# Side-chain substitutions in a minibinder against a PadR domain

A surface that mixes charged, polar and aromatic side chains poses a chemical problem: a binder must cover its nonpolar patches while compensating any polar group it takes out of water. The site considered here, on the PadR N-terminal domain-containing transcription regulator from Halorientalis, was of this kind. All structures and binding outcomes below were computed, and none came from measurement.

Target sequence: MTEGESSTTTDVTYPDLSAFQRDVLIILRRLESSDEDSYGLAIKRHLEDRYDDDVNHGRLYPNLDELVELGLVERGEIDKRTNRYTLTADGLALLQSHADSLDELLD

Starting binder, 81 residues: MNLKEIEKVLDEIHETLDESGRAYVNDIVFYVREAMKNPGERKEYIKWALQIIEAAIAMGKVDKKVEKILRKIYKDAKKLL

Each mutant was made from the working design, meaning the best sequence up to that point.

## A23K

Binder A23, in helix 2, lay against target R75 and hydrogen-bonded through its backbone to target N83. Lysine was predicted to destabilize the complex greatly and was discarded. No reliable binding geometry emerged; a long cation may have been crowded and repelled by the arginine.

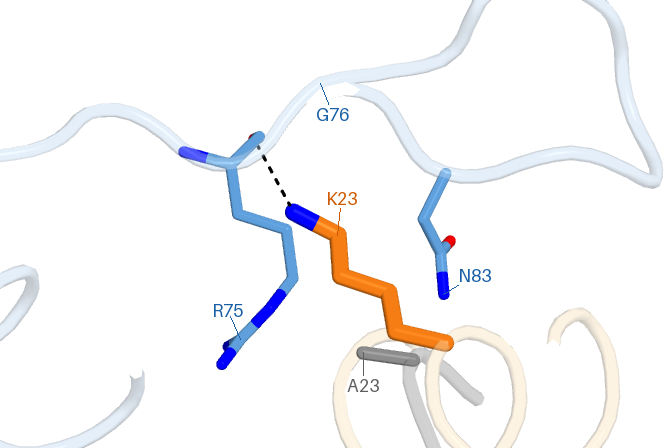
A23K near target R75 and N83, with the old side chain gray, the new one orange and target residues blue. Here and below, any dashes link polar atoms that lie close in one sampled model; the text counts only contacts that most of the models share.

## D11K, N26Y, F30R and W48Q

Binder D11 formed a salt bridge with target R81, and N26 contacted target R81 and N83. F30 covered target Y39 and L41, and W48 met target L41, K44 and H57. The mutant was predicted to bind far worse and was dropped. It could not be placed with confidence. Added positive charge near a basic surface was a plausible cause, although no substitution was isolated.

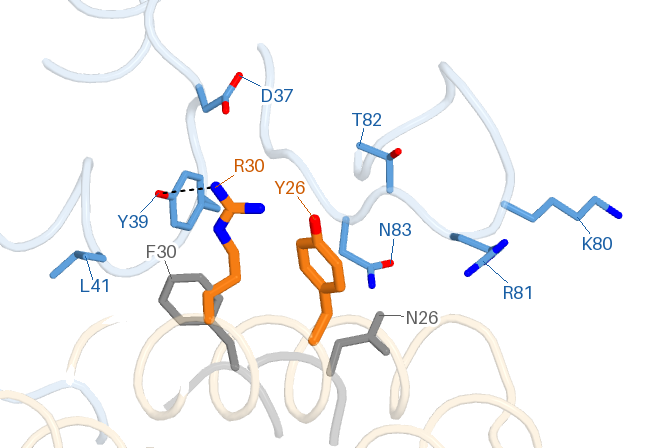
N26Y and F30R beside target Y39, L41, R81 and N83.

## D27N

In helix 2, binder D27 rested against target Y61 and N83 and hydrogen-bonded to both. The amide left predicted binding essentially unchanged, so aspartate stayed. N27 still touched target Y61 but bonded to target N83 and Y85. Binder Y24 lost its hydrogen bond to target D65, while binder K61 gained a salt bridge to target E69, suggesting that gains and losses offset each other.

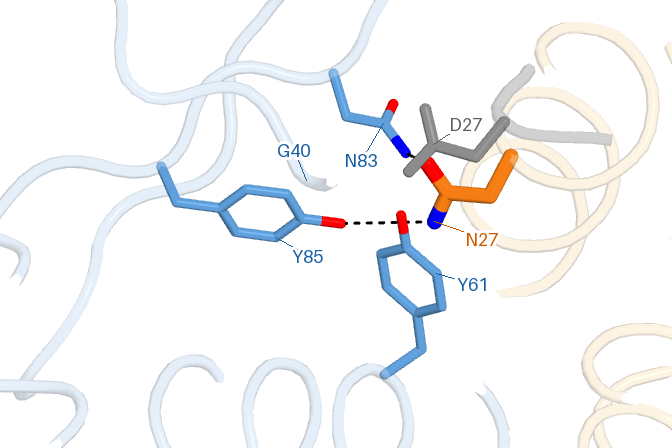
D27N among target Y61, N83 and Y85.

## A23E

Glutamate replaced the binder alanine adjoining target R75 and N83. Predicted binding was much worse, and alanine was kept. The binder had no dependable placement. Since both charges failed here, limited room seemed a likelier explanation than electrostatics.

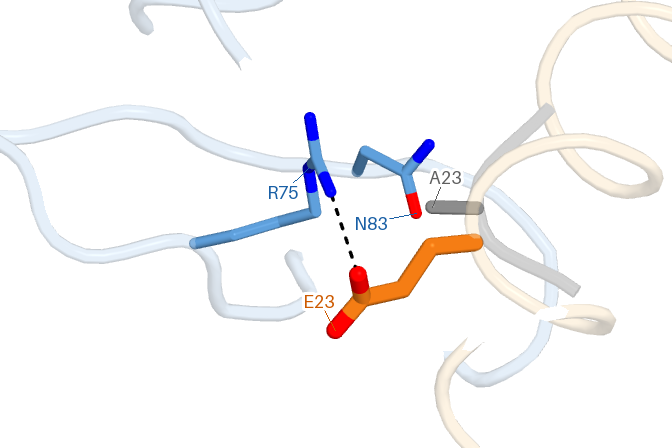
A23E next to target R75 and N83.

## F30I

The ring of binder F30, in helix 2, lay over target Y39 and L41. Isoleucine was predicted to stabilize the complex, and this mutant became the working design. I30 only grazed target R81, but binder H14 gained a hydrogen bond to the backbone of target K80, and binder R22 met that lysine and paired with target E77. The benefit may therefore have arisen away from the substituted position.

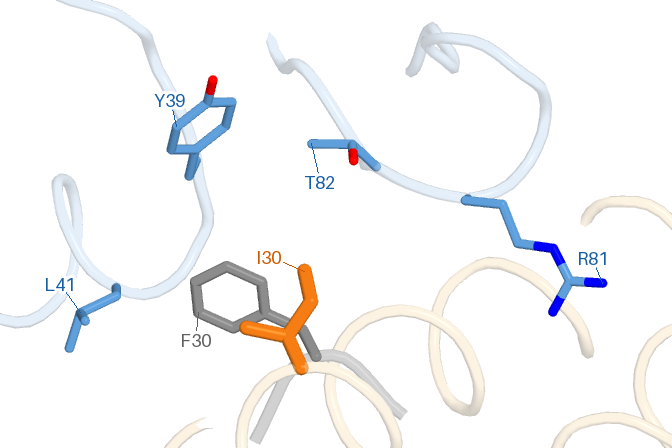
F30I with target Y39, L41, R81 and T82.

## D27E, I30F, W48S and M59Q

Binder D27 bonded to target Y61 and N83, and I30 brushed target R81. In helix 3, W48 contacted target L41, K44 and H57, and M59 touched target P62. The combination was predicted to bind better, and all four substitutions were carried forward.

E27 hydrogen-bonded to target Y61, N83 and Y85, and the restored F30 covered target Y39, L41 and T82. S48 bonded to target H57, while Q59 remained on target P62. The contacts recently gained by binder H14 and R22 disappeared. Glutamate's longer reach and serine's hydroxyl may have helped, but their contributions could not be separated.

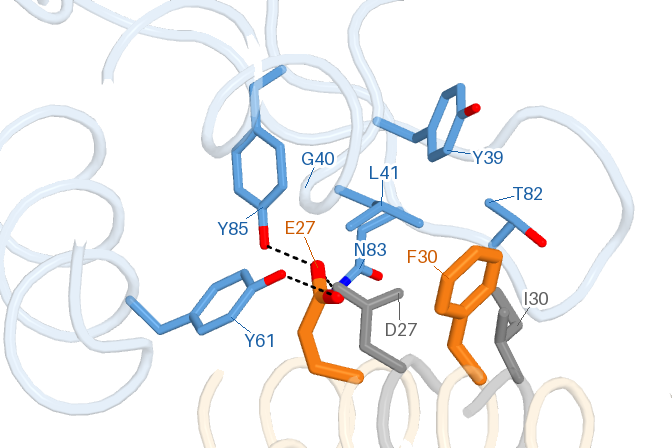
D27E and I30F near target Y39, L41, Y61, N83 and Y85.

## L81Q

The binder's terminal L81 had no lasting contact with the target. Glutamine made no appreciable difference to predicted stability and was not adopted. It was equally unengaged, which probably explained the result, although binder E15 lost a salt bridge to target R81.

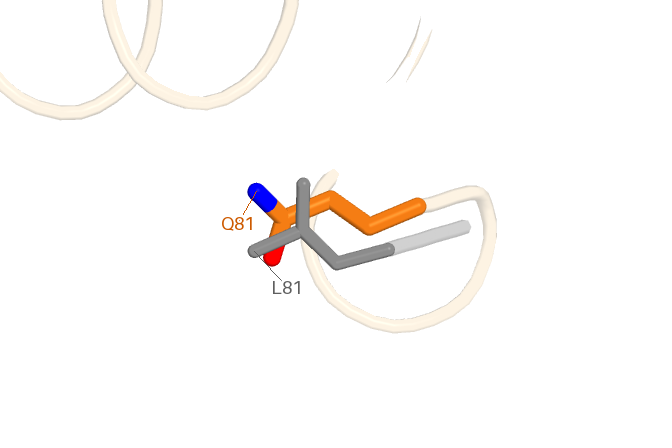
L81Q, with no target residue near enough to be drawn.

## H14R, A23E, E27D and S48E

Binder H14 leaned on target R81, and A23 on target R75. E27 bonded to target Y61, N83 and Y85, and S48 to target H57. A large destabilization was predicted, leaving the working design as it was. No trustworthy complex was obtained. A23E had been damaging alone and might have sufficed, though the other substitutions could have contributed.

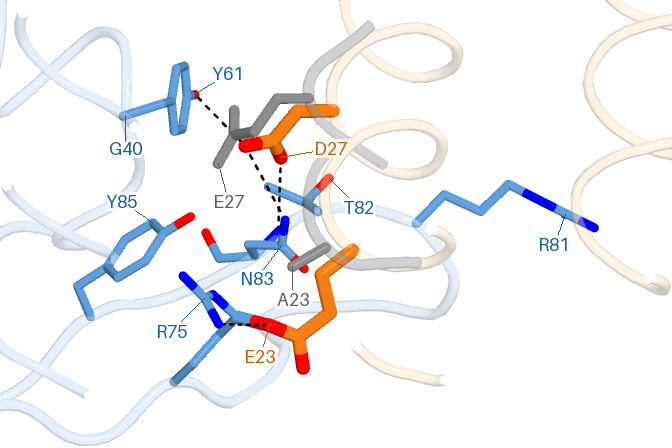
E27D and A23E amid target Y61, R75, N83 and Y85.

## E19D, A23I, N26F and K61L

Binder E19 formed a salt bridge with target R75, as binder K61 did with target D65 and E69. A23 and N26 both bonded to target N83 and touched target R75 and R81, respectively. This mutant was predicted to bind far worse and was set aside. Its position on the target was uncertain. Crowding at binder position 23 again fitted, but so did the loss of polar partners.

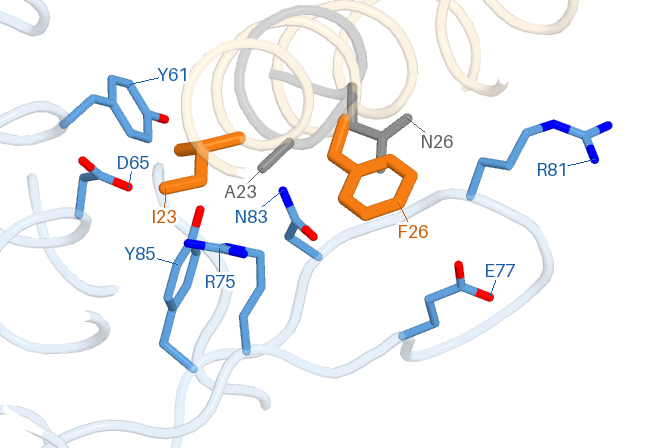
N26F and A23I near target R75, R81 and N83.

## Y45L

Binder Y45, in helix 3, made only glancing contact with target L41 and R45. With leucine the design was predicted to bind worse, so tyrosine remained. L45 had no persistent target partner, and binder Y31 no longer rested on target Y61. An indirect effect was possible, but these small changes did not clearly explain the loss.

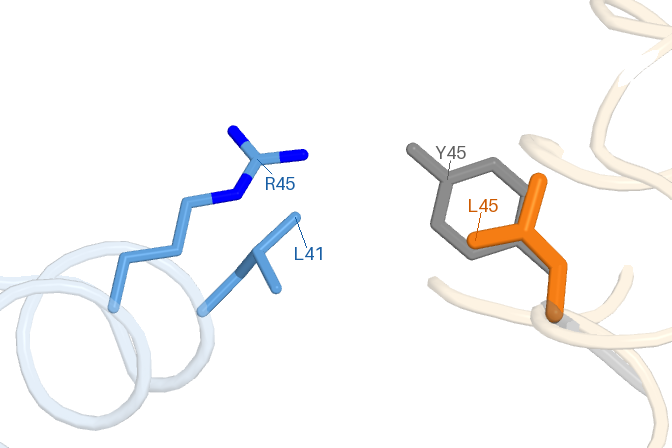
Y45L beside target L41 and R45.

## E27F

Phenylalanine replaced the binder glutamate that hydrogen-bonded to target Y61, N83 and Y85. The substitution was predicted to destabilize the complex severely and was rejected. No credible arrangement was found, presumably because a bulky ring without hydrogen-bonding groups suited this polar patch poorly.

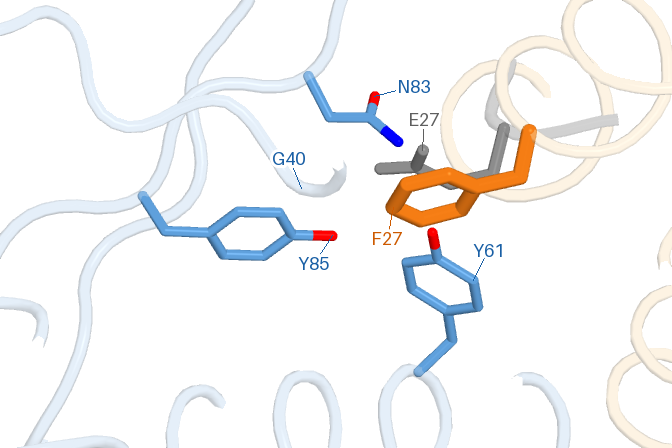
E27F among target Y61, N83 and Y85.

## R33E

Binder R33, in helix 2, held its positive charge close to target R81. Reversing the charge was predicted to be roughly neutral for binding, and arginine was retained. E33 found no steady partner, and binder E15 lost its salt bridge to target R81, perhaps cancelling any relief from repulsion.

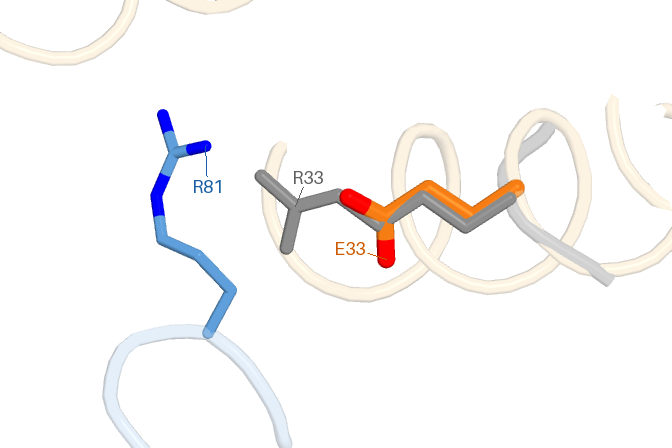
R33E near target R81.

## Y31L

Binder Y31, in helix 2, contacted target L41, H57 and Y61, hydrogen-bonding to the last. The leucine mutant was predicted to bind better and became the working design. L31 touched only target H57. Binder E27 gained packing and a hydrogen bond with that histidine while releasing target N83. Binder Q51 reached target N56, and binder E19 lost its salt bridge to target R75. The smaller side chain may have let the glutamate settle against the histidine.

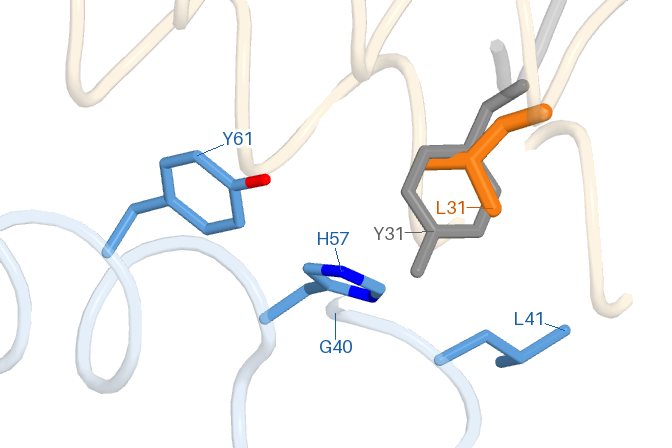
Y31L with target L41, H57 and Y61.

## E27Q, A49M, I52V and Q59M

Binder E27 and I52 both contacted target H57 and Y61, Q59 touched target P62, and A49 had no regular partner. Together the substitutions were predicted to destabilize the complex greatly, and none was kept. Q27 retained only target Y61, V52 retained only target H57, M59 stayed on target P62, and M49 remained unengaged. Binder S48 also lost its hydrogen bond to target H57, and binder Q51 its packing there. A looser hold on that histidine was a likely cause, though not attributable to one substitution.

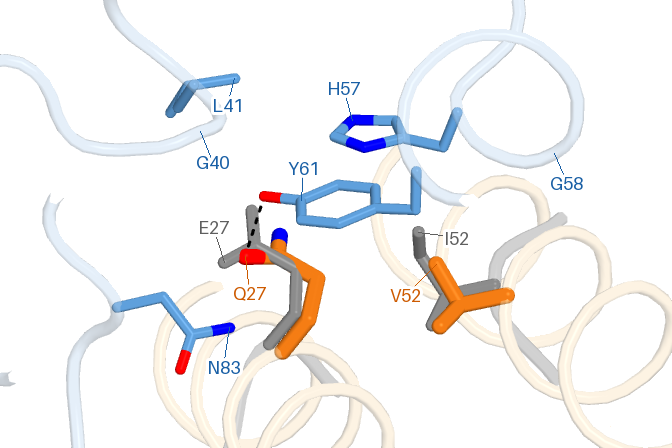
E27Q and I52V near target H57, Y61 and N83.

## S48D

Binder S48 sat against target H57 and hydrogen-bonded to it. The aspartate mutant was predicted to bind about equally well, so serine stayed. D48 still touched the histidine but exchanged the hydrogen bond for a salt bridge with target K44, while binder L31 lost contact with target H57. The trade appeared to be even.

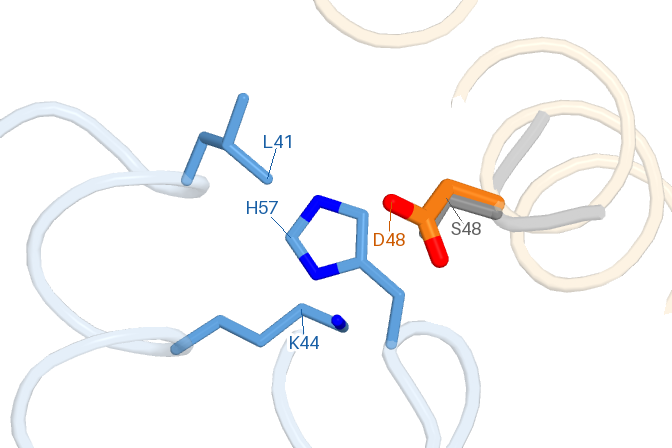
S48D beside target L41, K44 and H57.

## E15Y, Y24N, F30L and Q51T

Binder E15 paired with target R81, and Y24 lay on target Y61. F30 covered target Y39, L41 and T82, while Q51 touched target N56 and H57 and bonded to the latter's backbone. Much worse binding was predicted, and the mutant was discarded. Y15 disengaged, N24 bonded to target Y61, L30 kept only target L41, and T51 scarcely reached target G58. Binder E27 exchanged its bond to target Y61 for bonds to target N83 and Y85, and binder Y45 and S48 lost hydrogen bonds. Several losses probably accumulated.

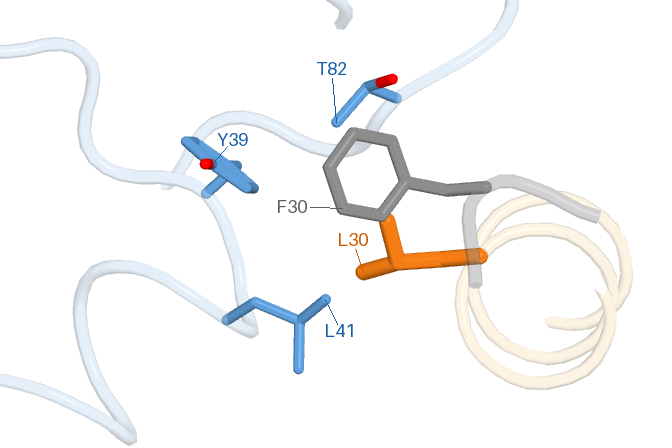
F30L with target Y39, L41 and T82.

## The final design and what the site favored

The best design carried D27E, Y31L, W48S and M59Q. It was predicted to bind far better than the starting binder, with a confidently modelled interface.

Final sequence: MNLKEIEKVLDEIHETLDESGRAYVNEIVFLVREAMKNPGERKEYIKSALQIIEAAIAQGKVDKKVEKILRKIYKDAKKLL

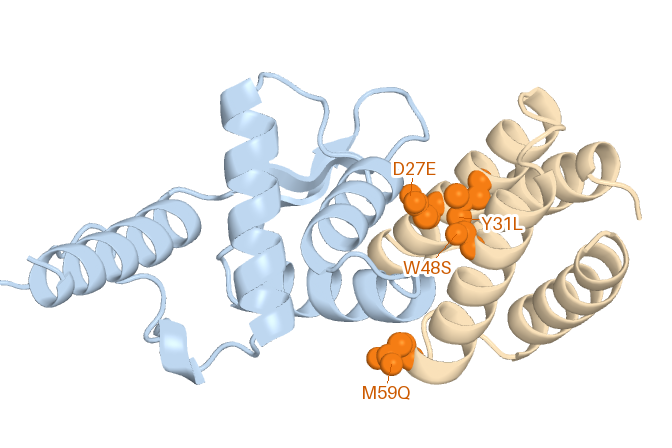
The final complex, with the target pale blue, the binder pale orange and side chains differing from the start as orange spheres.

The predictions favored a binder whose helices 2 and 3 surrounded target H57 and Y61. Binder position 27 called for a hydrogen-bonding side chain: glutamate served in the best design, although the similar results for aspartate and asparagine suggested that charge was not essential. Around it, leucine was preferred to tyrosine at 31, serine or aspartate suited 48, and tyrosine outperformed leucine at 45. Binder Y24, Q51 and I52 supplied further packing, though none was changed alone. Position 30 accepted phenylalanine or isoleucine, with isoleucine ahead in the only direct comparison.

Elsewhere, the favored design kept a small alanine at 23 against target R75, N26 bonded to target N83, acidic D11 and E15 facing target R81, and K61 paired with target D65. The predictions argued most clearly against larger charged residues at binder position 23 and phenylalanine at 27, and also disfavored the combinations that stripped several established contacts at once.